A Nanobody Against an Activator of Hsp90 ATPase Homologue Domain

The starting design is a nanobody of 122 residues, modelled against an Activator of Hsp90 ATPase homologue 1/2-like C-terminal domain-containing protein. All structures and effects on binding described here are computed predictions, and none was measured in a laboratory.

Target sequence: MLAAASATRDTIELMESMTELVIARQFSAPKTAVWAAFVEPEIIAQWWGPQGWSVNEESVVFEAKVGGRHELEMVQIENPEAMVPLKAVITSFDEYECLVSADGPHEMTLDLVIETRIEFKEFAGQTMLTLTQGPLPYEVVDSSTKAWHSALGKLEALLSEYF

Starting design: EVQLVESGGGLVQPGRSLTLSCAASGFTSSTFIMGWYRQAPGKQRELVALINNGRTKYADSVKGRFTISRDNAKNSIYLQMNSLRPEDTALYYCAKIELFAFLGPLLAKFYWGQGTQVTVSS

Predicted starting complex, target first:
Amino acid sequence: MLAAASATRDTIELMESMTELVIARQFSAPKTAVWAAFVEPEIIAQWWGPQGWSVNEESVVFEAKVGGRHELEMVQIENPEAMVPLKAVITSFDEYECLVSADGPHEMTLDLVIETRIEFKEFAGQTMLTLTQGPLPYEVVDSSTKAWHSALGKLEALLSEYF
Amino acid sequence: EVQLVESGGGLVQPGRSLTLSCAASGFTSSTFIMGWYRQAPGKQRELVALINNGRTKYADSVKGRFTISRDNAKNSIYLQMNSLRPEDTALYYCAKIELFAFLGPLLAKFYWGQGTQVTVSS
């Protein structure tokens, strides 16, 4: 069962180290299409979250500018009472090239500022996506990496309908 | 199913020692924190001690008197309680804490035992 945020804070002193997650993934789609999936709310809502989770479409806010809101609610399909919010602020926005957002500090980040950097490069009509996220406790990196690949697999399937 | 079974509680005189044990079963993840919380009558549950891969945290009220340890082969933790005081009287709960991230946001999931009573009579 999920715990109160104050109980979660007790765990930060027990973390051995902080690290940065790095994911590289290629999509058989042009950079403009992959970029759109990260910045258009109606597309974000279709893939954001690992298998078994969906996004409340009405919750998605993406204000395409530095200082803009980057927000959504992930909801467990089999248990809709389970909800995980993202409430980040865009810190870098270079159209079709790079998106950076920062979440925290707050209870859901264990008082860390967690930065997510997404870079897009195109070659031969395909897109190489590089995602960097951190700082994260070392203990969660493996599960977080698997969750990202699960979500990006949904994006890959969505894009395959057109490309 | 996750199960946590505490043992070793009892009635002891002030100044004496007691060892609590917690056996854990039904775990599907290797990334977790374990520890002890306690709840005295009329009070909220409070942290006593936590352990993660040799790192430990103690409540100020028990530092120097209590020691948490873990036996990974037995999936068990222990709480050695020395120099017991009447204010240590409480129901002691074993806890397992799983920390995870959901595309950024960090969450903790708690699993609780049923508790073991420690009574220090003065």
């Amino acid at each position: 069962m999920l715990a109160a945020a104050s109980a979660t804070r007790d765990t930060i002193e027990l973390m051995e180290s902080m690290t940065e997650l790095v994911i590289a993934r290629q999509f058989s789609a042009p950079k403009t299409a992959v970029w759109a999936a990260f910045v258009e709310p109606e597309i974000i809502a279709q893939w954001w979250g690992p298998q078994g989770w969906s996004v409340n479409e009405e919750s998605v806010v993406f204000e395409a500018k530095v200082g803009g809101r980057h927000e959504l609610e992930m909801v467990q399909i089999e248990n809709p009472e389970a909800m995980v919010p993202l409430k980040a602020v865009i810190t870098s926005f270079d159209e079709y090239e790079c998106l950076v957002s920062a979440d925290g500090p707050h209870e859901m980040t264990l008082d860390l500022v967690i930065e997510t950097r997404i870079e897009f490069k195109e070659f031969a009509g395909q897109t190489m996506l590089t995602l960097t996220q951190g700082p994260l406790p070392y203990e969660v990196v493996d599960s977080s990496t698997k969750a990202w690949h699960s979500a990006l697999g949904k994006l890959e399937a969505l894009l395959s309908e057109y490309f | 199913e996750v199960q946590l079974v505490e043992s070793g509680g009892g009635l002891v005189q002030p100044g004496r020692s007691l060892t609590l044990s917690c056996a854990a079963s039904g775990f599907t993840s290797s990334t977790f924190i374990m520890g002890w919380y306690r709840q005295a009558p009329g009070k909220q549950r409070e942290l006593v001690a936590l352990i993660n891969n040799g790192r430990t945290k103690y409540a100020d009220s028990v530092k120097g008197r209590f020691t948490i340890s873990r036996d990974n082969a037995k999936n068990s933790i222990y709480l050695q309680m020395n120099s017991l005081r009447p204010e240590d009287t409480a129901l002691y709960y074993c806890a397992k804490i799983e920390l995870f991230a959901f595309l950024g946001p960090l969450l903790a999931k708690f699993y609780w035992g049923q508790g073991t009573q420690v009574t220090v009579s003065s």

Residues are numbered sequentially along each chain, without an antibody numbering scheme. The binder's third recognition loop, CDR3, makes most of the contacts. Its Phe102 and Leu103 sit in a hydrophobic patch that includes target Trp48, Trp53, Met74 and Trp148, while its Leu106 lies along the target loop around Met108. The far end of CDR3 runs beside the target's first few residues. CDR1 and CDR2 lean on the target helix carrying Asp10 and Leu14. Each mutant is made from, and compared with, the best design so far, called the working design.

1. The first mutant swaps binder arginine 55 to tyrosine, proline 105 to threonine and lysine 109 to arginine. Arg55 rests on target Leu14 and Glu16, Pro105 on target Val84, and Lys109 on target Met1. The mutant underperforms in silico and is set aside. In a shifted pose, Tyr55 meets target Glu13, Glu16 and Ser17, Thr105 hydrogen-bonds to target Asp103 and the Pro85 backbone, and Arg109 has no lasting partner. The cost may lie elsewhere, since binder Asn52 loses its hydrogen bond to target Leu14 and binder Lys57 its salt bridge to target Asp10.

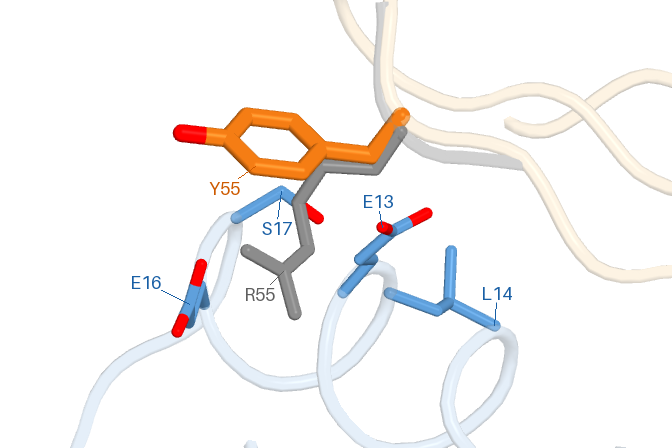
Arginine 55 to tyrosine near target Glu13, Leu14, Glu16 and Ser17, with the old binder laid onto the new pose, the old side chain gray, the new one orange and target residues blue. In every panel, a dashed line is a polar contact in that particular model; the text follows the consensus of the predictions, so the two can differ.

2. Next come asparagine 53 to threonine, glycine 104 to asparagine and phenylalanine 110 to serine. Asn53 only grazes target Glu16, as Gly104 does target Ile114 and Gln133. Phe110 lies against target Ala3 and pairs backbones with target Met1. The result is far inferior by the score, and the model cannot place the binder reliably. There may be no room for a side chain at position 104, though that swap is not tested alone.

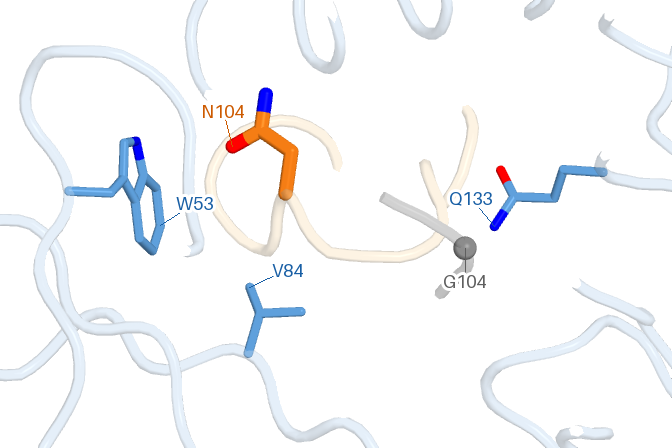
Glycine 104 to asparagine, laid onto the earlier design's pose, with target Trp53, Val84 and Gln133.

3. This mutant combines asparagine 52 to aspartate, threonine 56 to phenylalanine and leucine 106 to tyrosine. Asn52 hydrogen-bonds to target Glu139 and the backbone of target Leu14, a residue that Thr56 just brushes. Leu106 nestles among target Thr109, Leu110, Ile114 and Pro137. The combination is predicted to be damaging, and its pose is uncertain. Aspartate could repel target Glu139, or tyrosine could overfill the leucine's site.

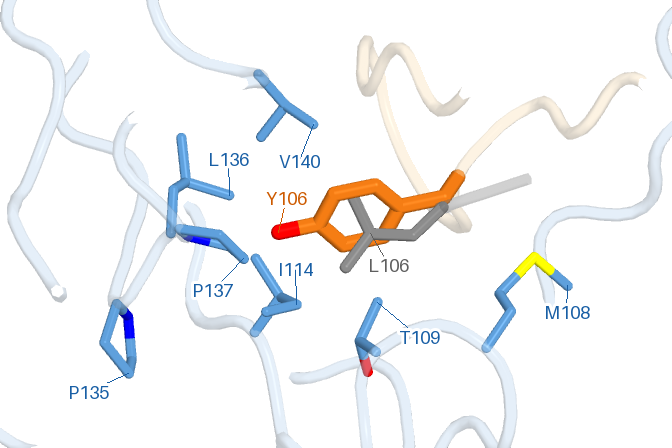
Leucine 106 to tyrosine among target Met108, Thr109, Ile114 and Pro137.

4. The swaps are threonine 31 to lysine, arginine 55 to asparagine and phenylalanine 110 to isoleucine. Thr31 in CDR1 has no regular partner, Arg55 touches target Leu14 and Glu16, and Phe110 sits by target Met1 and Ala3. The set is predicted to be tolerated, with no real gain, so the working design stays. Lys31 remains free, Asn55 contacts target Leu14 and hydrogen-bonds to its backbone, and Ile110 finds target Ala7. The new contacts plausibly offset the lost ones.

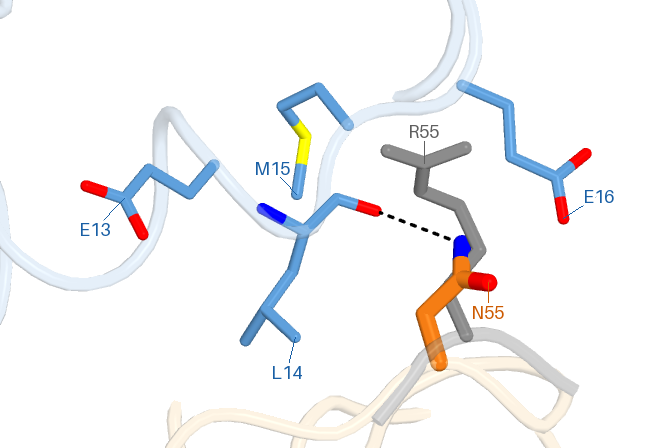
Arginine 55 to asparagine beside target Glu13, Leu14, Met15 and Glu16.

5. Here lysine 57 to glycine accompanies phenylalanine 100 to tyrosine and alanine 101 to valine. Lys57 forms salt bridges with target Asp10 and Glu13, Phe100 touches target Leu2, and Ala101 touches target Val140. This mutant is inferior by the score and yields no trustworthy placement. Losing the charge pairing is one possible cause, and crowding by the branched valine is another.

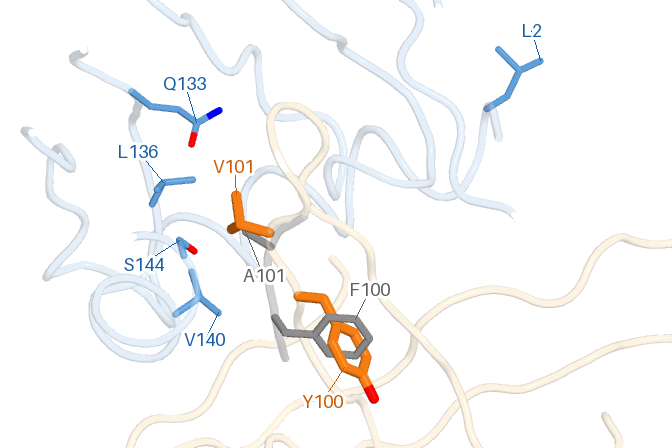
Alanine 101 to valine and phenylalanine 100 to tyrosine, with target Leu2, Leu136, Val140 and Ser144.

6. A single swap, leucine 103 to proline, alters the residue lodged among target Trp48, Gly49, Met74, Ala147 and Trp148. It underperforms in silico, with a pose too uncertain to read. Proline is shorter than leucine and restricts the backbone, which may fit poorly with the rest of the binder as it stands.

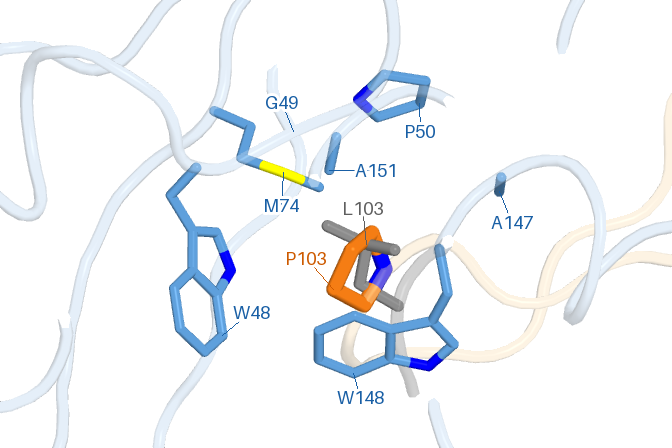
Leucine 103 to proline among target Trp48, Met74, Ala147 and Trp148.

7. The next mutant carries arginine 55 to phenylalanine, leucine 103 to phenylalanine and lysine 109 to phenylalanine. The old residues touch, respectively, the target helix at Leu14, the patch around target Trp48 and Trp148, and target Met1. These swaps are predicted to be damaging, and no dependable arrangement emerges. A ring at position 103 may be too bulky, although the loss of two positive charges against an acidic target could also matter.

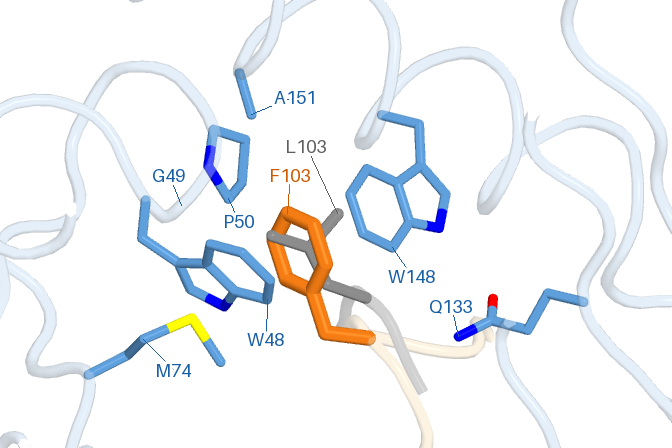
Leucine 103 to phenylalanine near target Trp48, Met74, Gln133 and Trp148.

8. Proline 105 to methionine replaces a CDR3 residue that rests on Val84 in a target strand. By the score it is inferior, and the model is unsure where the binder sits. A long, flexible side chain may suit this part of the loop less well than a compact one.

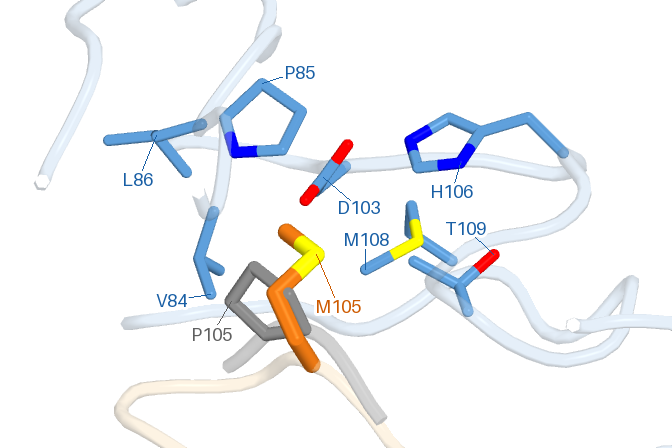
Proline 105 to methionine near target Val84, Pro85, Leu86 and Asp103.

9. Asparagine 53 to tyrosine comes with leucine 103 to isoleucine and glycine 104 to leucine. Leu103 occupies the target's tryptophan patch, while Asn53 skims target Glu16 and Gly104 skims target Ile114 and Gln133. The mutant underperforms in silico and has no convincing pose. As in mutant 2, a side chain in place of glycine could crowd the target's strands, but the other swaps may share the blame.

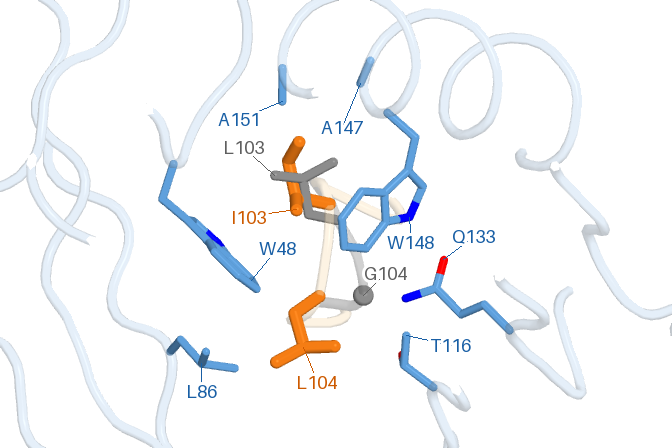
Leucine 103 to isoleucine and glycine 104 to leucine, with target Trp48, Leu86, Thr116, Gln133 and Trp148.

10. Leucine 107 to histidine changes a side chain lying against target Val84 and Met108. The swap is predicted to be damaging, so the start remains the working design. His107 keeps both partners, and contacts appear elsewhere, including binder Pro105 on target Leu86. The contacts do not explain the decline, though a polar ring may match these hydrophobic neighbors less well in this pose.

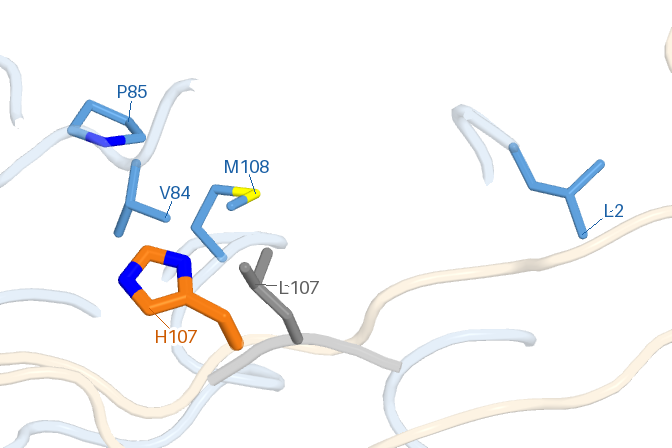
Leucine 107 to histidine beside target Leu2, Val84, Pro85 and Met108.

11. This mutant joins asparagine 52 to tyrosine, phenylalanine 100 to serine and leucine 103 to proline. Asn52 hydrogen-bonds to target Leu14 and Glu139, Phe100 touches target Leu2, and Leu103 sits by target Trp48 and Trp148. It outperforms the start in silico by a wide margin and becomes the working design. The pose shifts, with binder Ile33, Leu47 and Leu50 gaining contacts on the target loop from Glu107 to Leu110 as some helix contacts disappear. Tyr52 keeps the bond to target Glu139 and reaches target Ser17, Met18, Leu110 and Pro137, while Ser100 has no stable contact. Pro103 stays in the patch, adds target Pro50 and Ala151, and hydrogen-bonds through its backbone to target Trp48. The same proline underperforms alone in mutant 6, so its effect appears to depend on its companions, perhaps through the new pose.

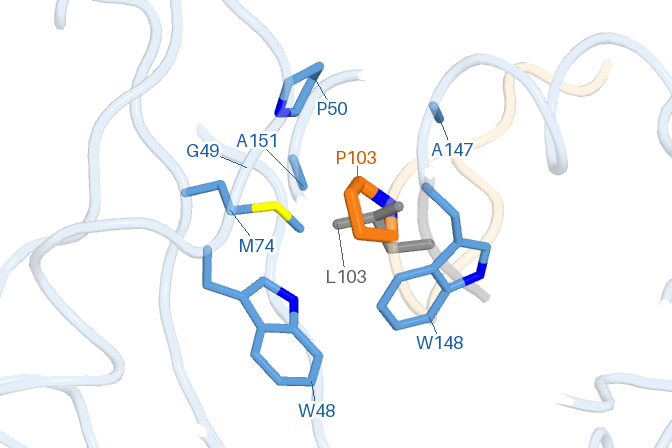
Leucine 103 to proline with target Trp48, Pro50, Ala147, Trp148 and Ala151.

12. The swaps are now arginine 55 to tyrosine, proline 105 to threonine and leucine 107 to histidine. In the current pose, Arg55 lies on target Leu110 and Leu112 and hydrogen-bonds to the backbone of the former. Pro105 touches target Met74 and Leu86, and Leu107 hardly reaches target Val84. The mutant is superior by the score, and all three swaps are carried forward. Tyr55 spans target Asp10, Leu14 and Leu110, Thr105 hydrogen-bonds to target Asp103, and His107 settles on target Val84. Binder framework residue Tyr37 also gains a hydrogen bond to the target Met108 backbone. Each swap appears earlier in an inferior mutant, 1 or 10, which suggests that the surrounding sequence and pose determine its worth.

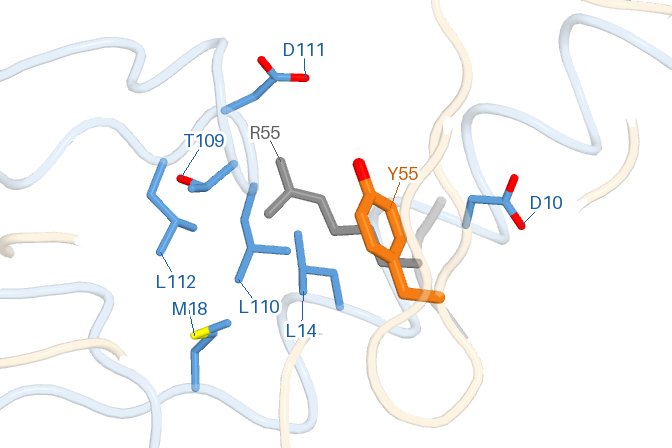
Arginine 55 to tyrosine near target Asp10, Leu14, Leu110 and Leu112.

13. Tyrosine 55 to methionine is combined with alanine 101 to valine and threonine 105 to asparagine. Tyr55 links target Asp10 and Leu14 with Leu110, Ala101 rests on target Ser144, and Thr105 bonds to target Asp103. The set is predicted to be severely damaging and is dropped. Asn105 preserves the bond, but Met55 touches only target Leu14 and Ser17, and Val101 moves to target Val140. The pose shifts and binder Tyr37 loses target Met108. Either the missing ring or the added bulk at position 101 could displace the binder.

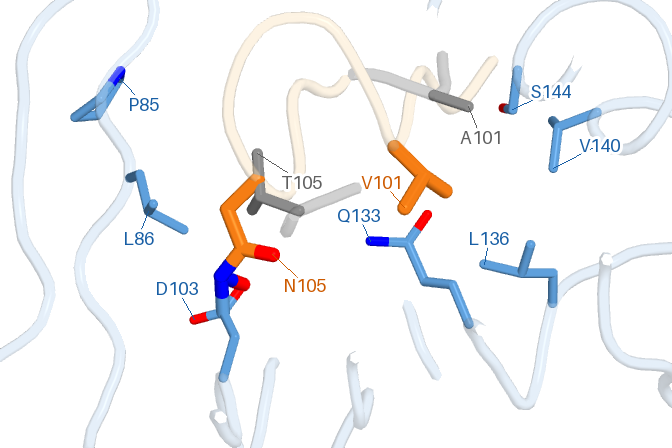
Threonine 105 to asparagine and alanine 101 to valine, with target Leu86, Asp103, Val140 and Ser144.

14. Another mutant has leucine 50 to serine, alanine 101 to leucine and histidine 107 to phenylalanine. The old residues touch target Thr109, Ser144 and Val84, respectively. It underperforms heavily in silico. Ser50 only brushes target Leu110, Leu101 meets target Val140, and Phe107 stays on target Val84, while binder Tyr37 again loses target Met108. Every mutant that enlarges Ala101 ranks lower, hinting at tight space beside this target helix, although none changes it alone.

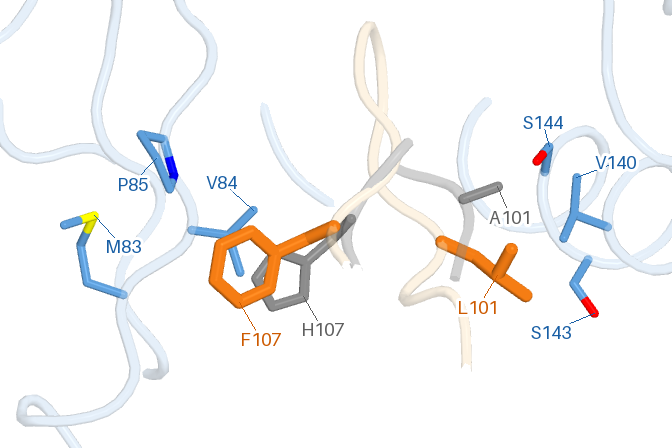
Alanine 101 to leucine and histidine 107 to phenylalanine, with target Val84, Pro85, Val140 and Ser144.

15. Phenylalanine 102 to leucine replaces a ring that contacts target Pro50, Trp53, Met74 and Val84. The swap is predicted to be tolerated, ranking about level, and is not kept. Leu102 retains those partners, and its backbone hydrogen-bonds to target Gln133. An aromatic ring therefore seems unnecessary here.

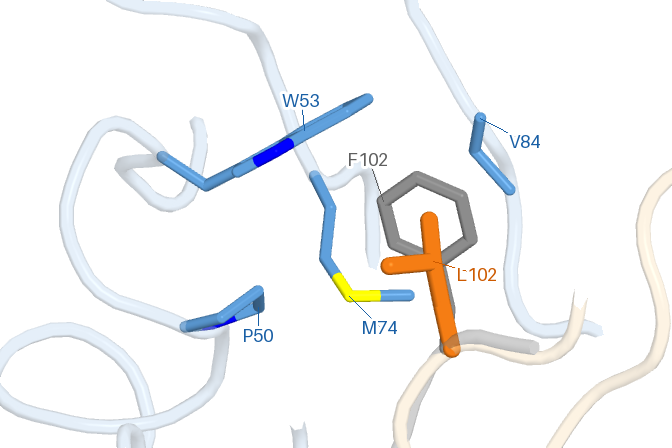
Phenylalanine 102 to leucine among target Pro50, Trp53, Met74 and Val84.

16. Phenylalanine 102 to proline replaces the same ring, with the same target neighbors. This swap is predicted to be advantageous and enters the working design. Pro102 lies against only target Met74 and Val84, with a backbone hydrogen bond to target Gln133. Nearby, binder Ala101 gains target Leu136 and trades its packing on target Ser144 for a backbone hydrogen bond, and binder Thr105 gains target Leu86. Leucine also makes the Gln133 bond, so the benefit more likely comes from proline holding the loop in a suitable shape.

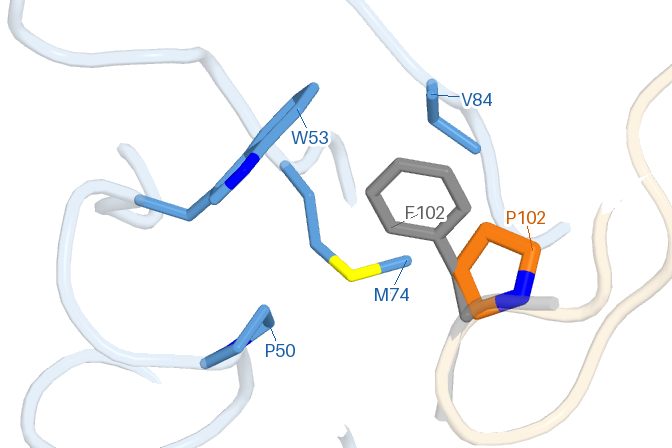
Phenylalanine 102 to proline among target Pro50, Trp53, Met74 and Val84.

17. Tyrosine 55 to arginine restores the starting residue where the ring touches target Asp10, Leu14 and Leu110. The mutant is far inferior by the score, so tyrosine stays. Arg55 keeps target Leu14, hydrogen-bonds to the target Glu13 backbone and forms a salt bridge with target Glu16. However, binder Tyr52 loses target Leu110, and binder Lys57 loses its bonds to the backbone of target Glu107 and Thr109. This lone swap shows that Tyr55 matters in this design, probably because it helps hold CDR2 against both helix and loop.

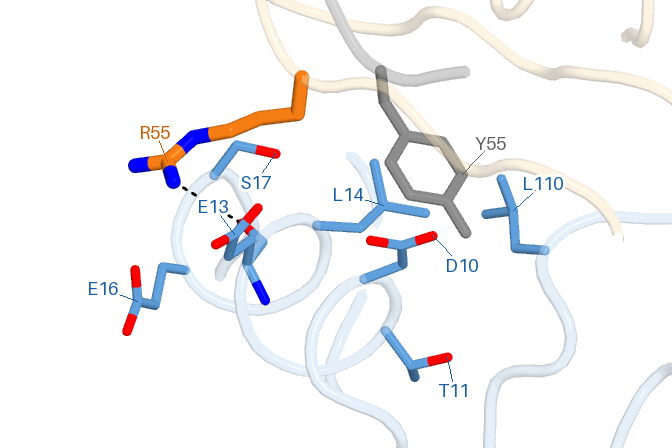
Tyrosine 55 to arginine near target Asp10, Glu13, Leu14, Glu16 and Leu110.

The best design overall is mutant 16, which far outperforms the start in silico and has a confidently predicted interface. It differs from the start by Tyr52, Tyr55, Ser100, Pro102, Pro103, Thr105 and His107.

Final design: EVQLVESGGGLVQPGRSLTLSCAASGFTSSTFIMGWYRQAPGKQRELVALIYNGYTKYADSVKGRFTISRDNAKNSIYLQMNSLRPEDTALYYCAKIELSAPPGTLHAKFYWGQGTQVTVSS

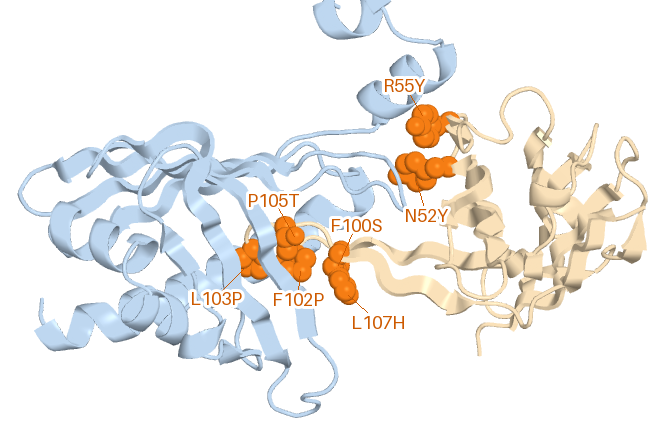
The whole final complex, with the target pale blue, the binder pale orange and the side chains that differ from the start as orange spheres.

Against this target, the predictions favor a compact, constrained CDR3 whose backbone hydrogen-bonds to target Trp48, Gln133 and Ser144. Binder Pro102 covers target Met74 and Val84, and binder Pro103 fits against target Trp48 and Trp148, flanked by the small Ala101 and Gly104. Binder Thr105 offers a hydroxyl to target Asp103, binder Leu106 supplies hydrophobic contact with target His106, Leu112 and Ile114, and binder His107 rests on target Val84.

In CDR2, the predictions favor tyrosines at positions 52 and 55 that bridge target Leu14 and Leu110, with Tyr52 also bonding to target Glu139. Binder Lys57 and Tyr37 secure the backbone of the target loop around Met108, and the lysine pairs with target Asp111. Single swaps support Tyr55 and Pro102 directly, while the other preferences rest on grouped swaps or modelled contacts.

The predictions argue against changes that draw CDR2 off that target loop, even in exchange for a new salt bridge, and more tentatively against larger side chains at binder positions 101 and 104. They also discourage adding Pro103 or His107 alone to the starting design, since each is favored only in company with other swaps.